The starting design is an antibody Fv modelled against a bacterial transcriptional regulator of the ArsR family.

Target sequence: MMSHEGELYRQHVRLSLLRCLVKAADYSLNDSILCDMLRAVRFSVTRDQVRGELYWLAEQGLLRIETYDTITVAVLTERGQDVAIGTASHPGIKRPSAR

Starting design: VH: EVQLVESGGGLVQPGRSLRLSCAASGFTFSKYTMHWVRQAPGKGLEWVSGINDDGSSTGYADSVKGRFIISRDNAKNSLHLQMNSLRVEDTALYYCAKQYFLPVDDGGLVFPLGLDVWGQGTTVTVSS VL: QSVLTQPPSVSGAPGQRVTISCTGSSSNNLREYHVHWYQQLPGTAPKLLIYDNKKRPSGVPDRFSGSKSGTSASLAITGLQAEDEADYYCQSSENAFVVLVFGGGTRLTVL

Structure prediction before any mutation:
Amino acid sequence: MMSHEGELYRQHVRLSLLRCLVKAADYSLNDSILCDMLRAVRFSVTRDQVRGELYWLAEQGLLRIETYDTITVAVLTERGQDVAIGTASHPGIKRPSAR
Amino acid sequence: EVQLVESGGGLVQPGRSLRLSCAASGFTFSKYTMHWVRQAPGKGLEWVSGINDDGSSTGYADSVKGRFIISRDNAKNSLHLQMNSLRVEDTALYYCAKQYFLPVDDGGLVFPLGLDVWGQGTTVTVSS
Amino acid sequence: QSVLTQPPSVSGAPGQRVTISCTGSSSNNLREYHVHWYQQLPGTAPKLLIYDNKKRPSGVPDRFSGSKSGTSASLAITGLQAEDEADYYCQSSENAFVVLVFGGGTRLTVL
């Protein structure tokens, strides 16, 4: 059983990853730069944890994975874009703030 | 107006030290990663060192690692480079530069980009 | 240390198209991090010309364009003008925020 706080935190991490990808050229970033970006705002994540969340997001059809040696590249899908901007929802991902 | 003004350059002998400063104005200095980039006479740009927003993470080019120390004082809006054990090959114009970013969300997440604001540089000459 | 390779010089006549390549080494193959481009006019500080592989800051004409594919990036300048005579640098990273790397620079001469 996972704590409610731990689940909400992971839902927030997942949304943040998708939002980074929306802003990137070609909707594509790798696990290393994504980890750097999240840690810069004090998310408590490791590169391995970021990679794990990317694989989870890929299983959900929200992005696809390309692998080059030790580098994991995430590429956002159309459905992933919709979730990131709030036009679609996903139960494992925090909804963007209403504004 | 966003401004970066470098100071502290000069003529020194090999083995001596200098401390460079960069005064920042016109933006919230404490939010941005800052860099030192140098250019030897007639040569290209060489990245020297970088420091993140609160100073918790730093980077150095191999050519200066162990000799140069980057630091920042967010209360005074200043960036610094302590240059120890100077060599002739450190002779260059030293630029202070601000890293650009785009906001990703309202929570402070940013997408890091290139160096959008540069100072005019301060000249360091190391010769016997 | 990582190196980005650029041709030392390129030239073109007014109105022509020129391209400047930027190629990563095995230690920085340009797949992980984005490429930015700078223009340095004689006697001045560098100016950000292209960021995030292909985006232009406000005030940069659309005749400057960038692209990145695999391990290399390219800056294209169309409608070449005399004022484009400058040194051009590509730049990437080895850490998103605190570790950068520059190309060796390319001198563009307008004939």

All structures and binding effects described here are computational predictions, not measurements. Binder residues are marked HC (heavy chain) or LC (light chain) and are numbered sequentially along each chain, not by an antibody scheme.

CDR-H3 lies across a largely nonpolar, helical face of the target. HC V104 rests against target R19, C20 and K23, and HC L109 sits among target S16, C20, M37, L38 and V41. HC F111 covers target A24, L29 and M37, with HC P112 also on M37. From CDR-L3, LC F97 meets target D36, M37 and A40, while LC A96 makes a backbone hydrogen bond to D36.

The surrounding contacts are more polar. In CDR-L1, LC R31 lies on target Y68, LC E32 reaches target N30, R47 and I71, and LC Y33 contacts target S32, I33 and D36. Salt bridges join HC D53 and D54 to target R42, HC D106 to target R99, and LC K54 to target D26. Each variant is made from the best design so far, called the parent, and compared with it.

## Variant 1: HC L109F

HC L109F makes predicted binding much weaker. The leucine fits between target S16, C20, M37, L38 and V41, and a larger, rigid ring may not fit the same space. The variant cannot be placed reliably on the target, so this reading rests on the parent's structure alone.

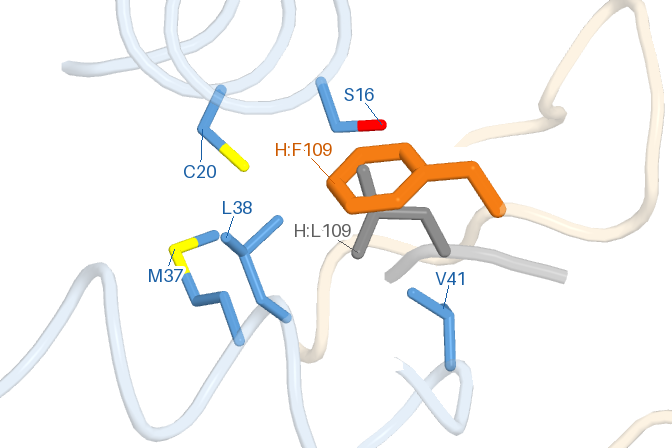
HC L109F beside target S16, C20, M37, L38 and V41, with the old side chain in gray, the new one in orange and target residues in blue. Each close-up shows one of several predicted models, with close polar atoms joined by dashes; the text goes by what most predictions agree on, which may be fewer bonds.

## Variant 2: HC V104A

The predicted effect of HC V104A is strongly negative. Valine lies against target C20 and the long side chains of R19 and K23, whose carbon stems offer nonpolar surface despite their charged tips. Alanine is probably too short to cover this patch, although again there is no dependable model of the complex.

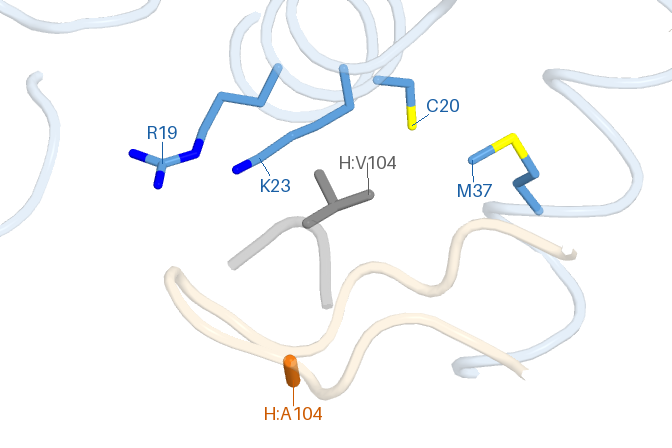
HC V104A, laid onto the parent's pose, with target R19, C20, K23 and M37.

## Variant 3: HC V104I/F111L

With HC V104I/F111L, predicted binding is stronger, and this variant becomes the parent. HC I104 keeps the valine's contacts with target R19, C20 and K23. HC L111 stays on target L29 and M37 but gives up A24. Elsewhere, LC N28 now touches target I71, and LC D52 settles against target A25 and hydrogen bonds to its backbone.

A smaller residue at HC 111 may let the light chain sit closer, but this variant alone cannot divide the credit between the two mutations.

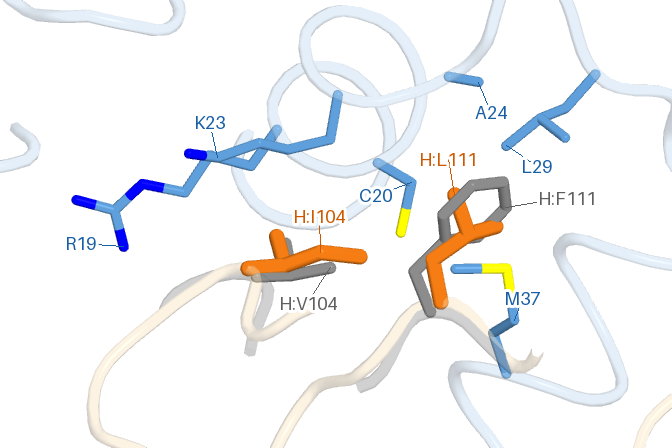
HC V104I/F111L with target R19, C20, K23, A24, L29 and M37.

## Variant 4: LC H34L

LC H34L has a positive predicted effect and is carried forward. The histidine only grazes target S28, L29 and I33, whereas leucine makes a proper contact with L29. Because HC L111 touches the same residue, the mutation plausibly extends the nonpolar patch across both binder chains. That appears to outweigh the loss of a hydrogen bond from LC K55 to the backbone of target K23.

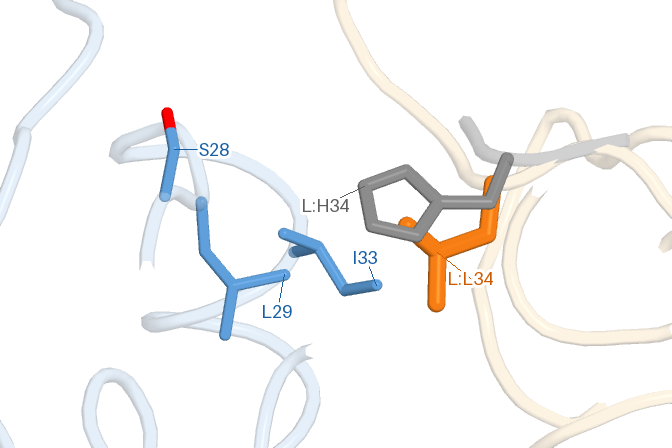
LC H34L with target S28, L29 and I33.

## Variant 5: HC G107S

Predicted binding is essentially unchanged by HC G107S, so the parent stays. Glycine and serine both just brush target V41, and the added hydroxyl finds no partner on the target. The salt bridge between LC E32 and target R47 disappears at no evident cost.

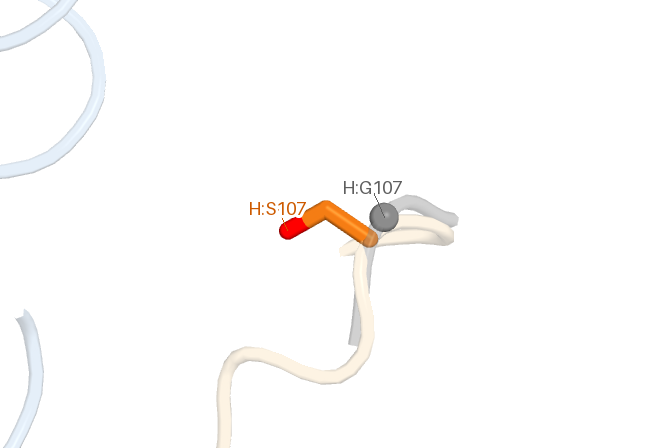
HC G107S, with no target residue near enough to be drawn.

## Variant 6: HC L111F

HC L111F restores the starting residue, and predicted binding is much weaker. The ring keeps target L29 and M37 and adds K23 and A24, while HC I104 gains a backbone hydrogen bond to target R19. These extra contacts do not explain the loss. One possibility is crowding around target L29, where LC L34 now also sits. In this parent leucine is clearly preferred, and it stays.

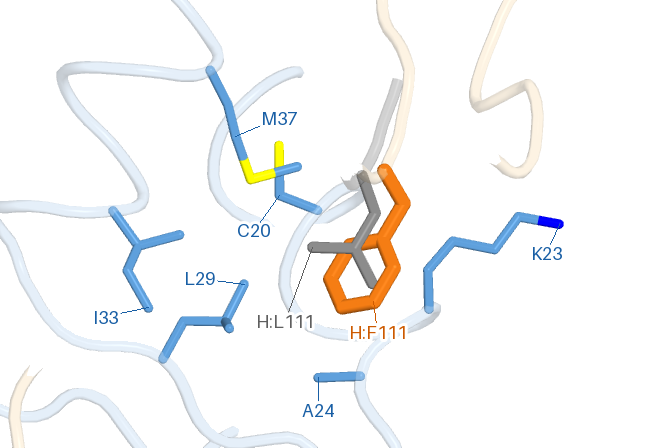
HC L111F among target C20, K23, A24, L29, I33 and M37.

## Variant 7: LC R31L

The predicted effect of LC R31L is neutral, and the mutation is not kept. Arginine lies against target Y68, while leucine has no lasting contact with the target. The contact with Y68 therefore seems to contribute little in this parent.

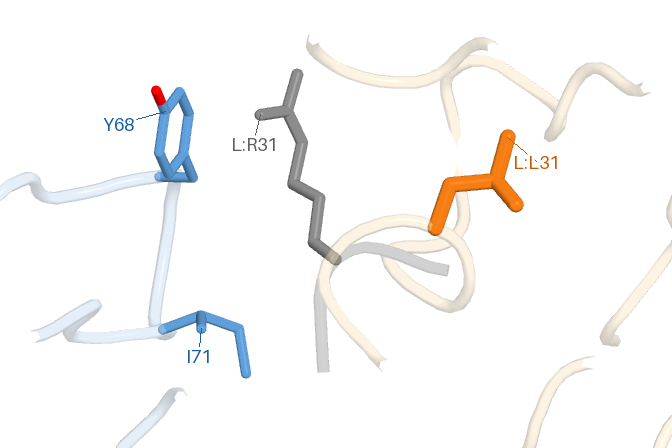
LC R31L near target Y68 and I71.

## Variant 8: LC Y33W

LC Y33W weakens predicted binding. Tyrosine both hydrogen bonds to target S32 and rests on I33, and tryptophan holds neither contact. The indole lacks the hydroxyl and is probably too broad to take the same position, so its extra nonpolar surface goes unused.

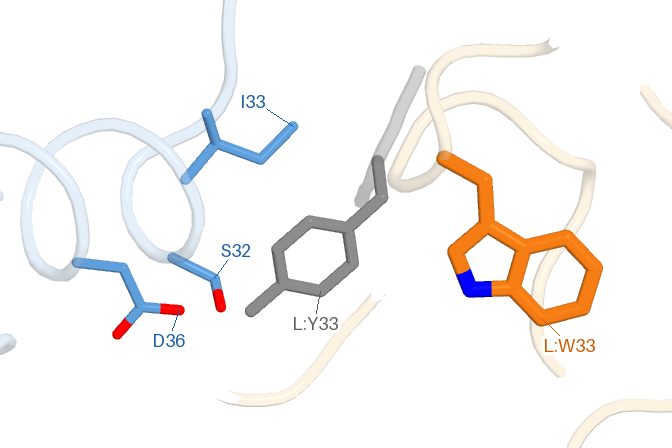
LC Y33W with target S32, I33 and D36.

## Variant 9: LC D52V

For LC D52V, the predicted effect is strongly negative. Aspartate sits against target A25 and hydrogen bonds to its backbone. The valine side chain cannot form that bond and makes no stable contact. The losses also spread: HC L109 leaves target M37, HC L111 leaves target L29, and LC Y33 loses its hydrogen bond to target S32. This suggests that the aspartate helps position the whole Fv.

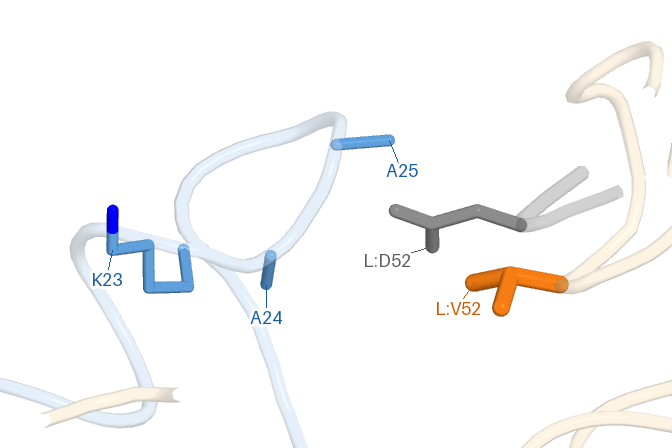
LC D52V beside target K23, A24 and A25.

## Variant 10: HC G108R

Predicted binding is much weaker with HC G108R. Glycine has only a glancing contact with target V41, and arginine does little more, skimming V41 and S97. HC D105 gains a salt bridge to target R19, but HC L109 and P112 both come off target M37, and LC D52 no longer packs against target A25. A bulky residue in place of flexible glycine probably reshapes CDR-H3, and the new charge pair does not appear to make up for the lost packing.

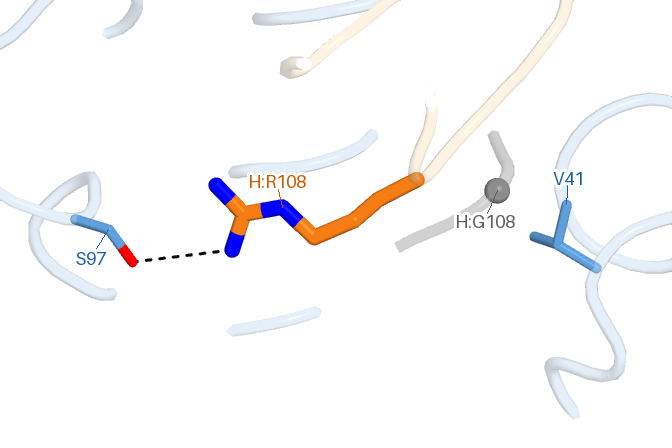
HC G108R with target V41 and S97.

## Variant 11: LC Y33R/F97S

The double mutation LC Y33R/F97S has a large negative predicted effect. LC R33 trades the tyrosine's hold on target S32 and I33 for faint contact with N30, S32 and I33. LC S97 keeps none of the phenylalanine's contacts with target D36, M37 and A40. HC L111 also loses target L29 and HC P112 loses target M37, although LC K54 gains packing against target D26. Replacing two rings with polar side chains likely removes useful nonpolar surface, but their separate costs are unknown.

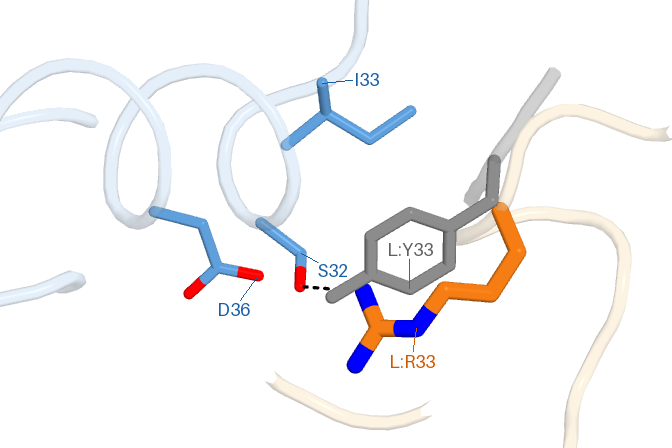
LC Y33R with target S32, I33 and D36.

## Variant 12: LC F97W

LC F97W leaves predicted binding far weaker than the parent's. Phenylalanine spans target D36, M37 and A40, but tryptophan retains only A40, which suggests that the larger ring cannot lie the same way on the helix. Salt bridges from HC D54 to target R42 and from LC E32 to target R47 are also lost, while LC R31 gains a hydrogen bond to target Y68.

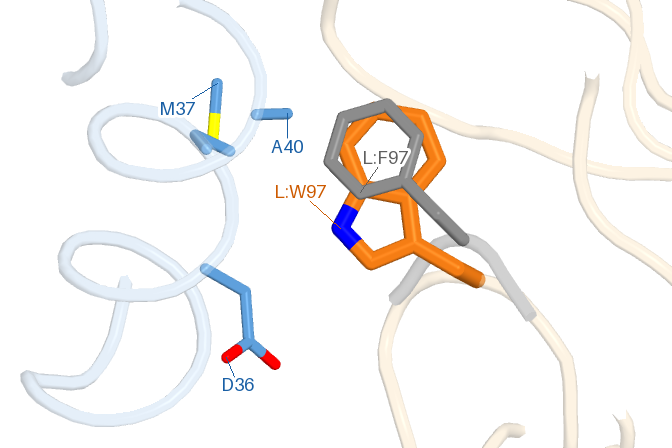
LC F97W against target D36, M37 and A40.

## Variant 13: LC F97Y

With LC F97Y, the predicted effect is strongly negative. Tyrosine keeps the contacts with target D36, M37 and A40. The only loss is the bridge from LC E32 to target R47, which variant 5 sheds harmlessly, so the contacts do not account for the result. The hydroxyl may be poorly accommodated or lack a partner. Together with the tryptophan result, this points to a narrow preference for phenylalanine.

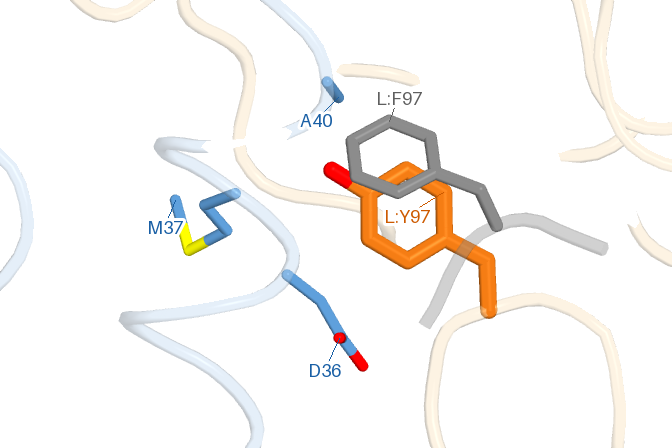
LC F97Y against target D36, M37 and A40.

## Variant 14: LC E32A

LC E32A makes predicted binding much stronger and gives a new parent. Alanine keeps the backbone hydrogen bond to target N30 but drops the glutamate's salt bridge with target R47 and its packing on S32 and I71. Elsewhere, salt bridges form from HC D106 to target R99 and from LC R31 to target E66, and HC L111 reaches target A24. HC D54 loses its bridge to target R42, and LC Y33 its hydrogen bond to target S32.

The useful part of LC 32 thus seems to be its backbone. Partly burying a glutamate may cost more than its salt bridge returns, and a small neutral residue may let the neighbouring loops settle better.

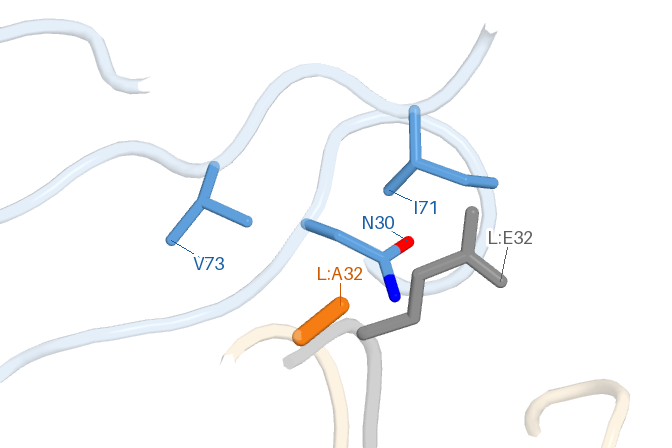
LC E32A, with the earlier binder laid onto the new pose, near target N30, I71 and V73.

## Variant 15: HC I104V

HC I104V, a return to the starting residue, leaves predicted binding about the same, and isoleucine is retained. Both side chains contact target R19, C20 and K23, so the extra carbon appears to add little. Read alongside variant 6, this suggests that HC F111L supplies the gain in variant 3, although both reversions are made in later parents.

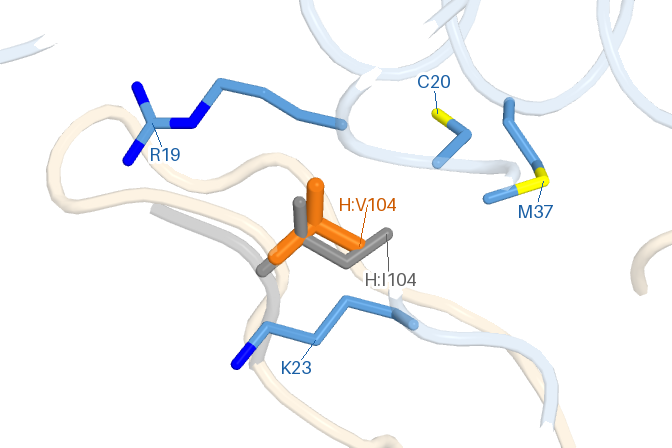
HC I104V with target R19, C20, K23 and M37.

## The resulting design and what the predictions favor

The best design overall is variant 14, which carries HC V104I/F111L and LC E32A/H34L. Its predicted binding is much stronger than that of the starting design, and its interface is modelled with confidence.

Final design: VH: EVQLVESGGGLVQPGRSLRLSCAASGFTFSKYTMHWVRQAPGKGLEWVSGINDDGSSTGYADSVKGRFIISRDNAKNSLHLQMNSLRVEDTALYYCAKQYFLPIDDGGLVLPLGLDVWGQGTTVTVSS VL: QSVLTQPPSVSGAPGQRVTISCTGSSSNNLRAYLVHWYQQLPGTAPKLLIYDNKKRPSGVPDRFSGSKSGTSASLAITGLQAEDEADYYCQSSENAFVVLVFGGGTRLTVL

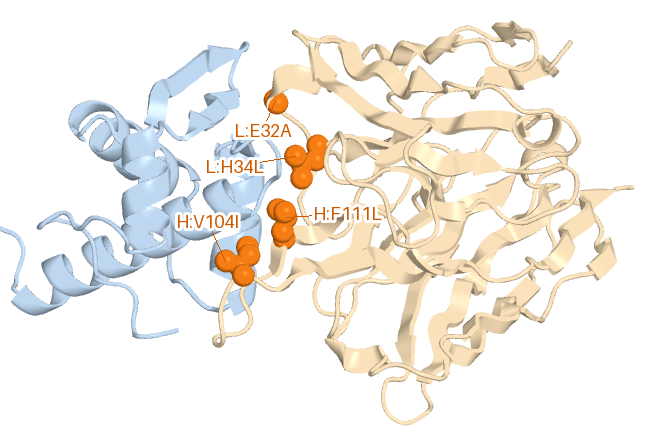
The whole final complex, with the target in pale blue, the binder in pale orange and the side chains that differ from the start as orange spheres.

The predictions favor medium-sized aliphatic side chains over the target's nonpolar face around C20, L29 and M37. That means valine or isoleucine at HC 104 and leucine at HC 109, HC 111 and LC 34. Rings are favored at two light-chain positions, with little latitude among those tried: phenylalanine at LC 97, across target D36, M37 and A40, and tyrosine at LC 33, on target I33.

Around this core, the predictions favor aspartate at LC 52 to bond with the backbone of target A25, glycine at HC 108, and a small neutral residue such as alanine at LC 32, whose backbone bonds to target N30. HC 107 and LC 31 each tolerate the one substitution tried, although LC 31 is tested before its bridge to target E66 forms.

The changes to avoid are phenylalanine at HC 109 or 111, alanine at HC 104, arginine at HC 108, valine at LC 52, and larger rings at LC 33 or 97. An added contact or salt bridge is not in itself a sign of stronger predicted binding, and on this target a close fit appears to matter more.